Mutations in a minibinder designed against an Actinomycetes thioesterase

The target is a thioesterase from Actinomycetes, with this sequence: MGRTTDRFTPVTSTAHPSFAQLVDLPAYAEQPVPVAFEDNNGHLNVRHYLGIGSEGLDESLVDLGIPMDWPLREGHACFAAEHHVTYLHELRTGDRMSVRVRLLGRSERAAHALVYILDETHERVSAVFEEIFLHIDLSDRRTAPWPADVAANLDRRIAEHAALPFEAATSGSLALR

The starting binder, which serves as the first template, has this sequence: GNYKDYSLDDFEYDPEDDSLVLDINDNVSVILEDLGPEKAMAIVRMENDEGMILSDHFKPILWDELEDYLDEVQAAF

This is the structural model for those sequences.
């Protein structure tokens, strides 16, 4: 029996949490879909979903000791190693959106998150952005262990998110090392 | 399966997105975005039969890894 599938196959939409399950998580990147991000059909252009999800993820990490200006202040960064995005429902120009984040786990040098882009106007999940991100020490531009306080904050948030009363539906294509 | 020996020459340029596109089959494409002299962002895009984009998988690769990466993508589909 061959395995030809899981690394690139999307998780089915029926496996993802509902809007109702996700709205109790803190909201990030709250904004209407800007007209500047519009495709030819009045919808959010696919090219902008990754940026929106990344903005929300970055906002969610601030309270964990990863401020927006971490590179300038501390010489540290988070770099994406790999992403998977599942597109469920289009957002239209002017629809209100938010980002909700579920941290799944970490290694010594990396972390794994699900990032939900919600359509607040139509009360549905628009996209699921999944990411492995790496801690980088900018002095040598190599991966480095998480600082101890950040690691502790990540572990606490991961434990809080693991207790949520709904399943995390991952793509199956990303894994911590 | 029916592996084809793809190379960079098989990609078509999309000037609107400044990217290179290769169709693996009716539902799967590989898109390359230039990240500099050594690296590309490789995107595996899946679409349904109506042309709706279902998912994108993003991974930075070295240009030297491209043919091995395309073999891996073909093996998955």
């Amino acid at each position: 029996m061959g395995r030809t599938t899981d690394r690139f196959t999307p998780v089915t939409s029926t496996a993802h949490p509902s809007f109702a399950q996700l709205v109790d998580l803190p909201a990030y990147a709250e904004q209407p879909v800007p007209v500047a991000f519009e495709d030819n059909n009045g919808h959010l252009n696919v090219r902008h979903y990754l940026g929106i999800g990344s903005e929300g993820l970055d906002e969610s990490l601030v309270d964990l000791g990863i401020p927006m200006d971490w590179p300038l202040r501390e010489g540290h960064a988070c770099f994406a190693a790999e992403h998977h995005v599942t597109y469920l429902h289009e957002l239209r120009t002017g629809d209100r959106m938010s980002v909700r984040v579920r941290l799944l786990g970490r290694s010594e040098r990396a972390a794994h998150a699900l990032v939900y882009i919600l359509d607040e106007t139509h009360e549905r999940v628009s996209a699921v952005f999944e990411e492995i991100f790496l801690h980088i020490d900018l002095s040598d531009r190599r991966t480095a262990p998480w600082p101890a306080d950040v690691a502790a904050n990540l572990d606490r948030r991961i434990a809080e998110h693991a207790a949520l009363p709904f399943e995390a539906a991952t793509s199956g294509s990303l894994a911590l090392r | 399966g029916n592996y084809k020996d793809y190379s960079l020459d098989d990609f078509e340029y999309d000037p609107e997105d400044d990217s290179l596109v290769l169709d693996i089959n009716d539902n799967v494409s590989v898109i390359l975005e230039d990240l500099g002299p050594e690296k590309a962002m490789a995107i595996v895009r899946m679409e349904n039969d109506e042309g709706m984009i279902l998912s994108d998988h993003f991974k930075p690769i070295l240009w030297d890894e491209l043919e091995d990466y395309l073999d891996e993508v073909q093996a998955a589909f």

Every structure here is a prediction, and every binding outcome is inferred from those structures rather than measured.

The first design mutates the binder from K to A at position 39, a strand residue with no consistent target contact. This is expected to hurt binding. A39 does not reach the target either, so the contacts leave the loss unexplained.

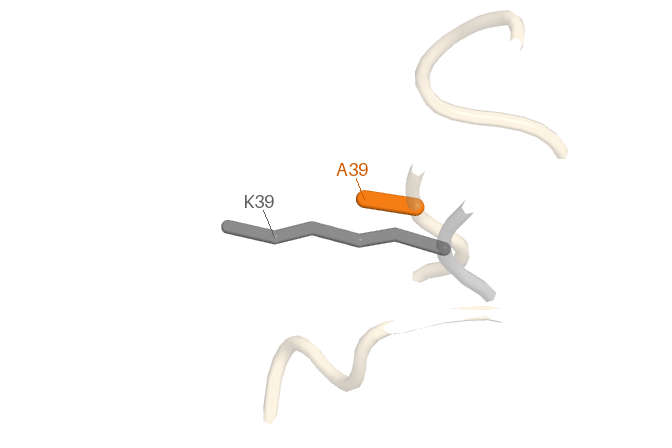
K to A at position 39, with no target residue near enough to draw; close-ups show the old side chain in gray, the new one in orange and target residues in blue. In every panel, a dashed line is a polar contact in that particular model; some don't hold up in repeat predictions, and the text doesn't count them.

In the binder's helix, A to L at position 76 replaces a small side chain that grazes target F8. The mutation is expected to hurt. L76 keeps no regular contact and the binder shifts on the target, suggesting that there is little room for a bulky residue here.

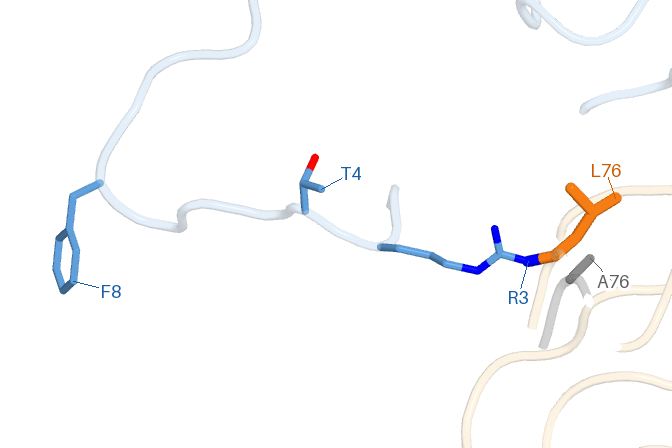
A to L at position 76, with target R3, T4 and F8.

The next design carries D to I at position 56, in the binder strand that pairs with the target. D56 forms a backbone hydrogen bond with target V85, and both hydrogen-bonds to and rests against target Y87. The change is expected to hurt greatly, and no reliable complex is predicted. Isoleucine suits strands, but its side chain cannot hydrogen-bond, so the loss may reflect a need for polar chemistry near Y87.

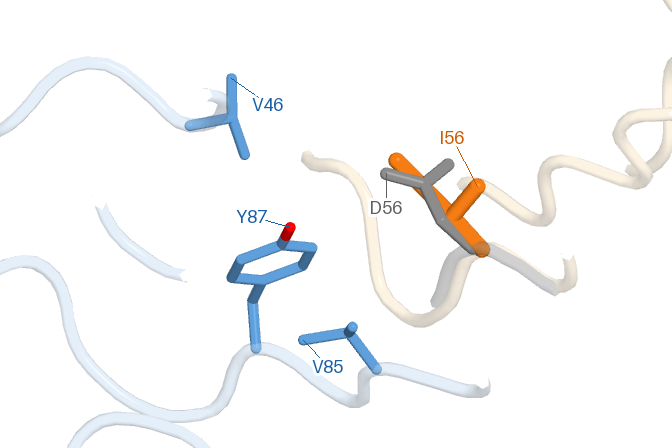
D to I at position 56, with target V46, V85 and Y87.

E to L at position 72 alters a helix residue that lies against target R7. It is expected to hurt severely, leaving the binder's placement uncertain. A hydrophobic side chain is plausibly a poor neighbor for the charged end of an arginine.

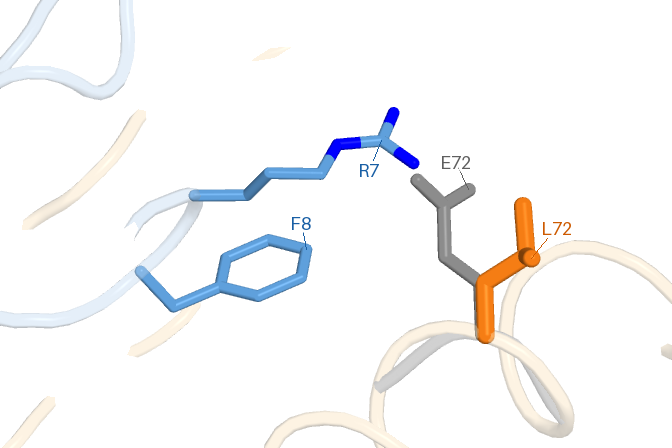
E to L at position 72, laid onto the template's pose, with target R7 and F8.

D to N at position 56 revisits the residue bonded to target V85 and Y87. This too is expected to hurt greatly, and the binding mode is unresolved. Asparagine keeps nearly the same shape but lacks the charge and swaps a hydrogen-bond acceptor for a donor. Together with the isoleucine result, this suggests that the carboxylate itself matters.

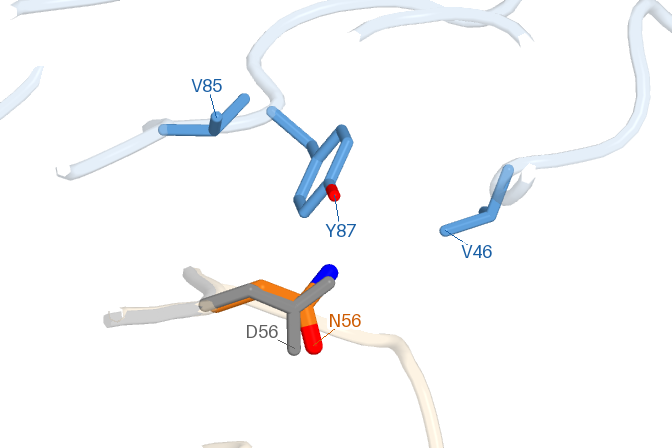
D to N at position 56, laid onto the template's pose, with target V46, V85 and Y87.

One residue earlier, S to Q at position 55 lengthens a side chain that brushes target H84, V85, T86 and Y87. The substitution is expected to hurt, and it yields no dependable docking. Glutamine may be too long for a site so close to the target strand.

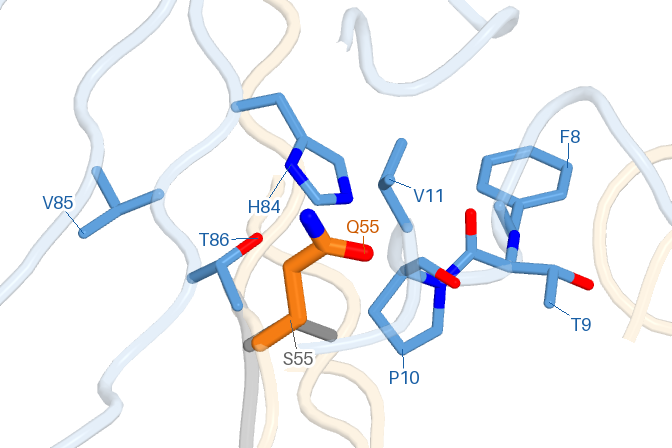
S to Q at position 55, laid onto the template's pose, with target F8 through V11 and H84 through T86.

Another design combines D to P at position 17, V to F at position 44, D to Y at position 56 and H to L at position 57. In the template, D17 forms a salt bridge with target R47, V44 contacts target F8, and D56 bonds to target V85 and Y87. H57 lies against target F8, E82 and H84 and hydrogen-bonds to E82. The combination is expected to hurt greatly, with no credible arrangement of the chains. Losing D56 could be enough, given the earlier designs, but the effects cannot be separated.

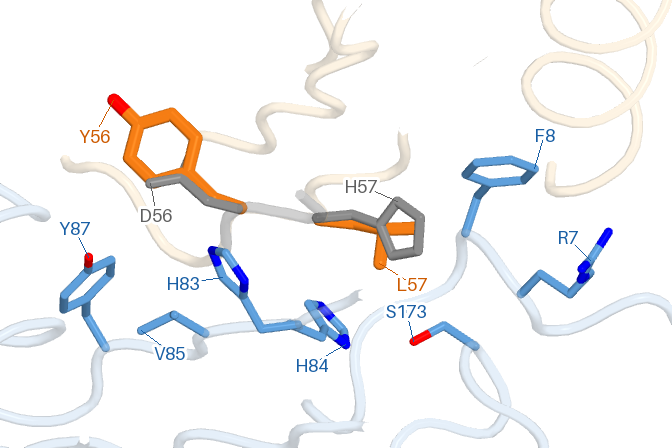
H to L at position 57 and D to Y at position 56, with target residues including F8, H84, V85 and Y87.

P to N at position 60 changes a residue in the pairing strand that only skims target A81. This is expected to help, and the design becomes the template. N60 makes the same marginal contact, so the benefit may lie in the backbone. Proline has no amide hydrogen and restricts backbone angles, and replacing it could allow a more regular strand.

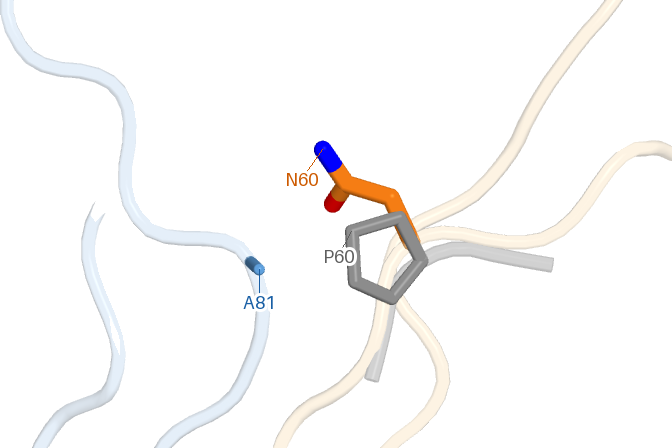
P to N at position 60, with target A81.

The new template receives E to L at position 16, V to F at position 44, L to S at position 54 and S to E at position 55. E16 has no lasting target contact, V44 sits against target F8, and L54 and S55 both touch target P10, with L54 also bonded through its backbone to target Y87. Together the mutations are expected to hurt badly, and the complex cannot be modelled with confidence. Crowding at position 44 or 55 is possible, although no single mutation can be blamed.

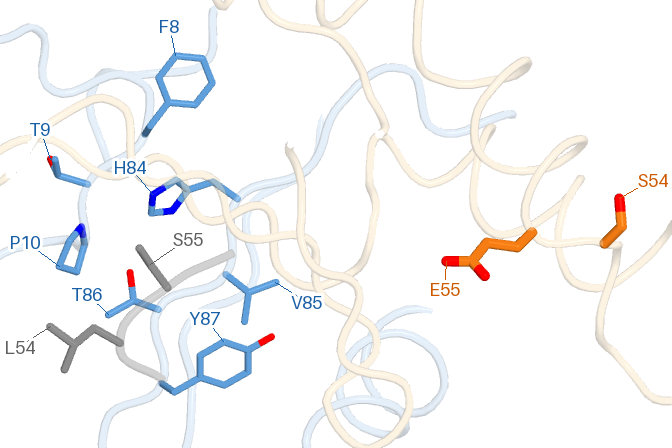
S to E at position 55 and L to S at position 54, laid onto the template's pose, with target F8 through P10 and H84 through Y87.

E to R at position 72 reverses the charge of a residue that now forms a salt bridge with target R7. Little change in binding is expected, and the template stays. R72 loses the bridge and lightly touches target F8, while binder F58 loses contact with target V85. The bridge thus appears dispensable. Since leucine fared poorly on the earlier template, a long, polar side chain may matter more than the sign of its charge.

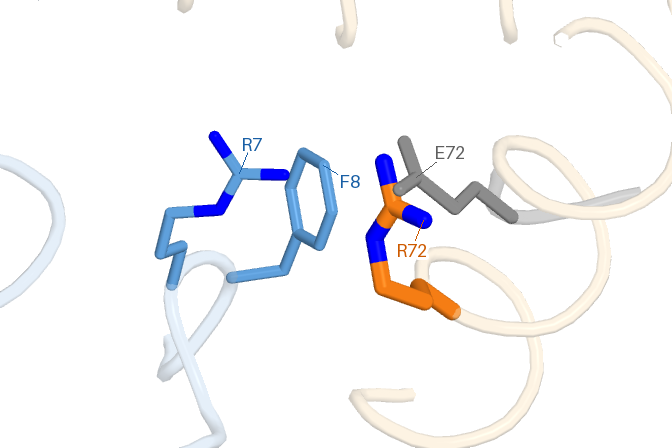
E to R at position 72, with target R7 and F8.

F to Y at position 58 adds a hydroxyl to a ring that nestles against target L50, H83 and V85, at a residue whose backbone pairs with H83. The addition is expected to hurt. Y58 retains these contacts, but binder H57 loses touch with target F8. The largely nonpolar patch may accommodate the extra length and polarity poorly.

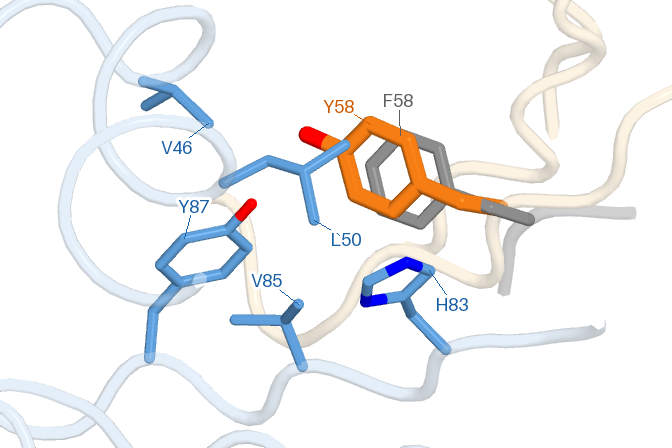
F to Y at position 58, with target V46, L50, H83, V85 and Y87.

The following design joins R to F at position 45, N to I at position 60, A to E at position 76 and F to L at position 77. R45 and N60 graze target V46 and A81, respectively, while A76 and F77 both rest on target F8. This set is expected to hurt greatly and gives no trustworthy binding geometry. Disrupted packing around F8 is a reasonable guess, but the other mutations may contribute.

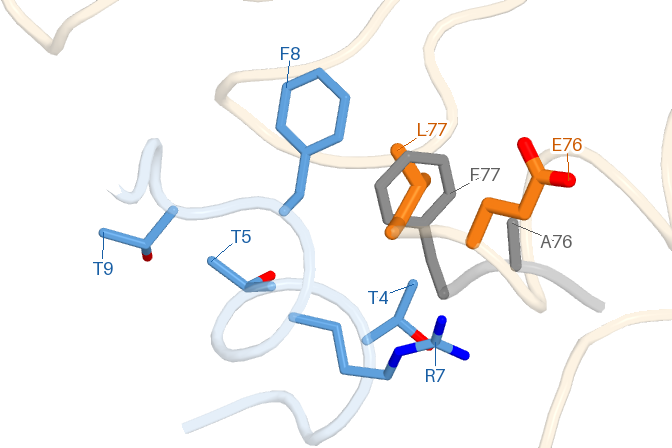
F to L at position 77 and A to E at position 76, with target T4, T5, R7, F8 and T9.

E to F at position 16, I to L at position 53, L to A at position 54 and F to I at position 58 are tested together. E16 lacks a regular partner, I53 contacts target V46 and Y87, L54 touches target P10 and pairs with Y87, and F58 covers target L50, H83 and V85. The net effect is expected to be about neutral, so the template is unchanged. F16 gains no partner, and the other positions lose V46, P10 and V85, respectively. The backbone bonds to Y87 and H83 survive, which may explain the tolerance, though opposing effects could also cancel.

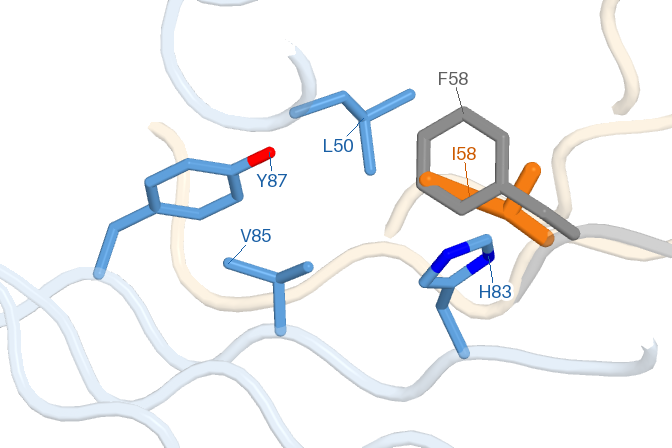
F to I at position 58 within the combined design, with target L50, H83, V85 and Y87.

F to I at position 58 is then made alone, removing the ring that contacts target L50, H83 and V85. On its own it is expected to help, and it is carried into the template. I58 keeps the backbone bond and packing with H83 but makes fewer contacts overall. Its compact, beta-branched side chain may fit better and favor the strand conformation. The companion mutations in the previous design apparently offset this benefit as a group.

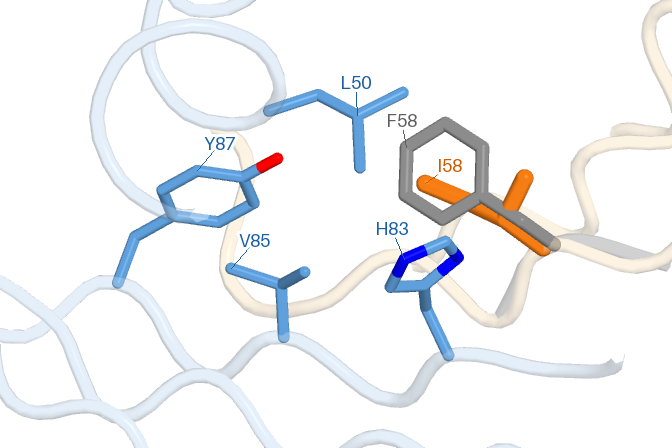
F to I at position 58 alone, with target L50, H83, V85 and Y87.

A further design introduces M to K at position 52, S to T at position 55, I to V at position 61 and A to S at position 76. M52 and I61 have no persistent target contacts. S55 hydrogen-bonds to the backbone of target F8 and touches target P10, and A76 lies against F8. The group is expected to help and becomes the template. T55 preserves both interactions and adds target T9, S76 stays on F8, K52 brushes target L88, and V61 remains out of contact. Binder E33 also gains a salt bridge with target R47. Threonine may help by keeping the hydroxyl while adding a methyl group, but its contribution is not isolated.

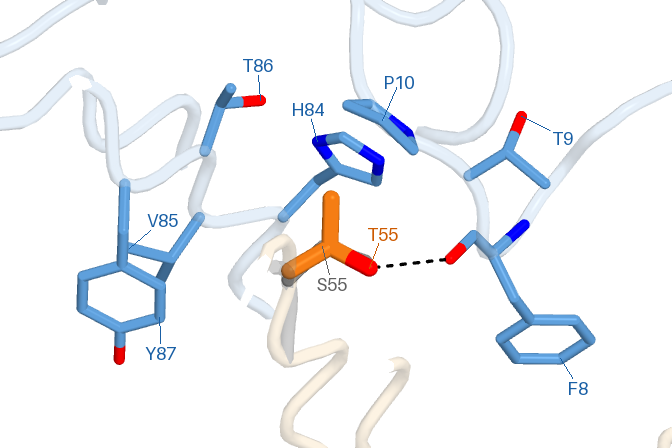
S to T at position 55, with target F8 through P10 and H84 through Y87.

I to Y at position 53 enlarges a loop residue that leans on target Y87. It is expected to hurt greatly. Y53 holds no stable contact and the binder moves, so that binder M46 loses target T9, and binder T55 loses target P10 and its hydrogen bond to target F8. The ring probably cannot fit where an aliphatic side chain does.

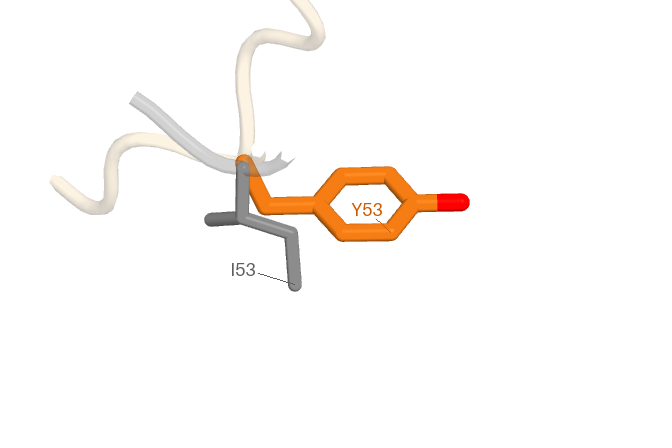
I to Y at position 53, with the old binder laid onto the new pose and no target residue near enough to draw.

A to P at position 40 affects a strand residue that does not consistently meet the target. It is expected to make little difference and is not retained. P40 also stays clear, although binder T55 gains a contact with target H84. Proline often disrupts strands, but this site appears to tolerate it.

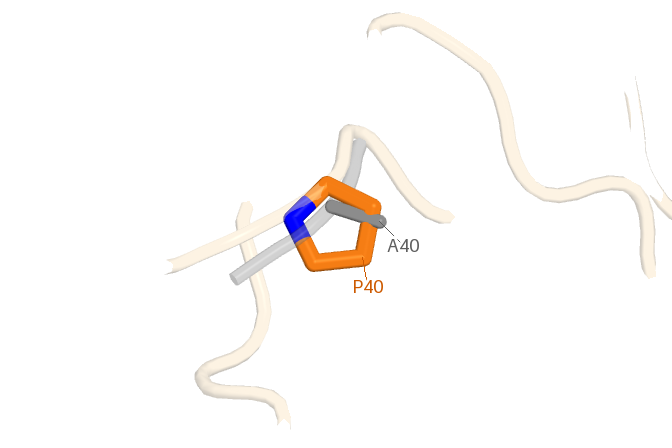
A to P at position 40, with no target residue near enough to draw.

The best design is the remaining template, with K52, T55, S76, V61, I58 and N60. It is predicted to bind far better than the starting binder, through a confidently modelled interface, and has this sequence: GNYKDYSLDDFEYDPEDDSLVLDINDNVSVILEDLGPEKAMAIVRMENDEGKILTDHIKNVLWDELEDYLDEVQASF

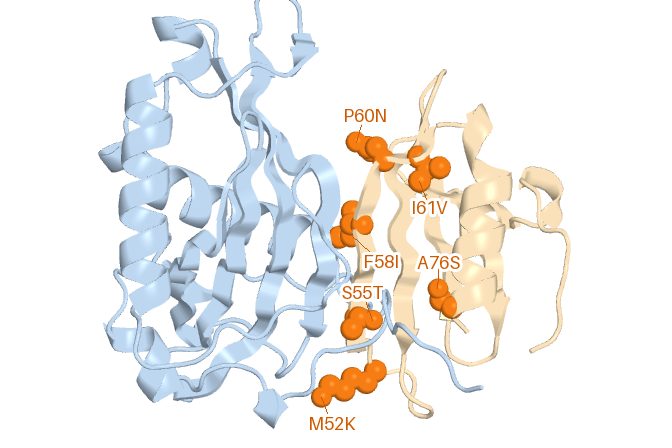
The final complex, with the target in pale blue, the binder in pale orange and side chains that differ from the start as orange spheres.

Overall, the predictions favor a binder strand whose backbone pairs at positions 54, 56 and 58 with target Y87, V85 and H83. Along this stretch they prefer aspartate at 56, compact hydrophobic isoleucine at 58 beside target L50, and asparagine over proline at 60. A small hydroxyl-bearing residue suits position 55, and an aliphatic one suits position 53. Binder H57 and K59 meet target E82 throughout the final interface model, although neither was varied alone.

The other main site is target F8, surrounded by binder V44, H57, V73, F77 and a small residue at 76. At the edges, binder E33 and D34 form salt bridges with target R47, and position 72, beside target R7, accepts a long side chain of either charge. The predictions disfavor replacing D56, even with asparagine, as well as tyrosine at 53 or 58, long side chains at 55, bulk at 76 and leucine at 72.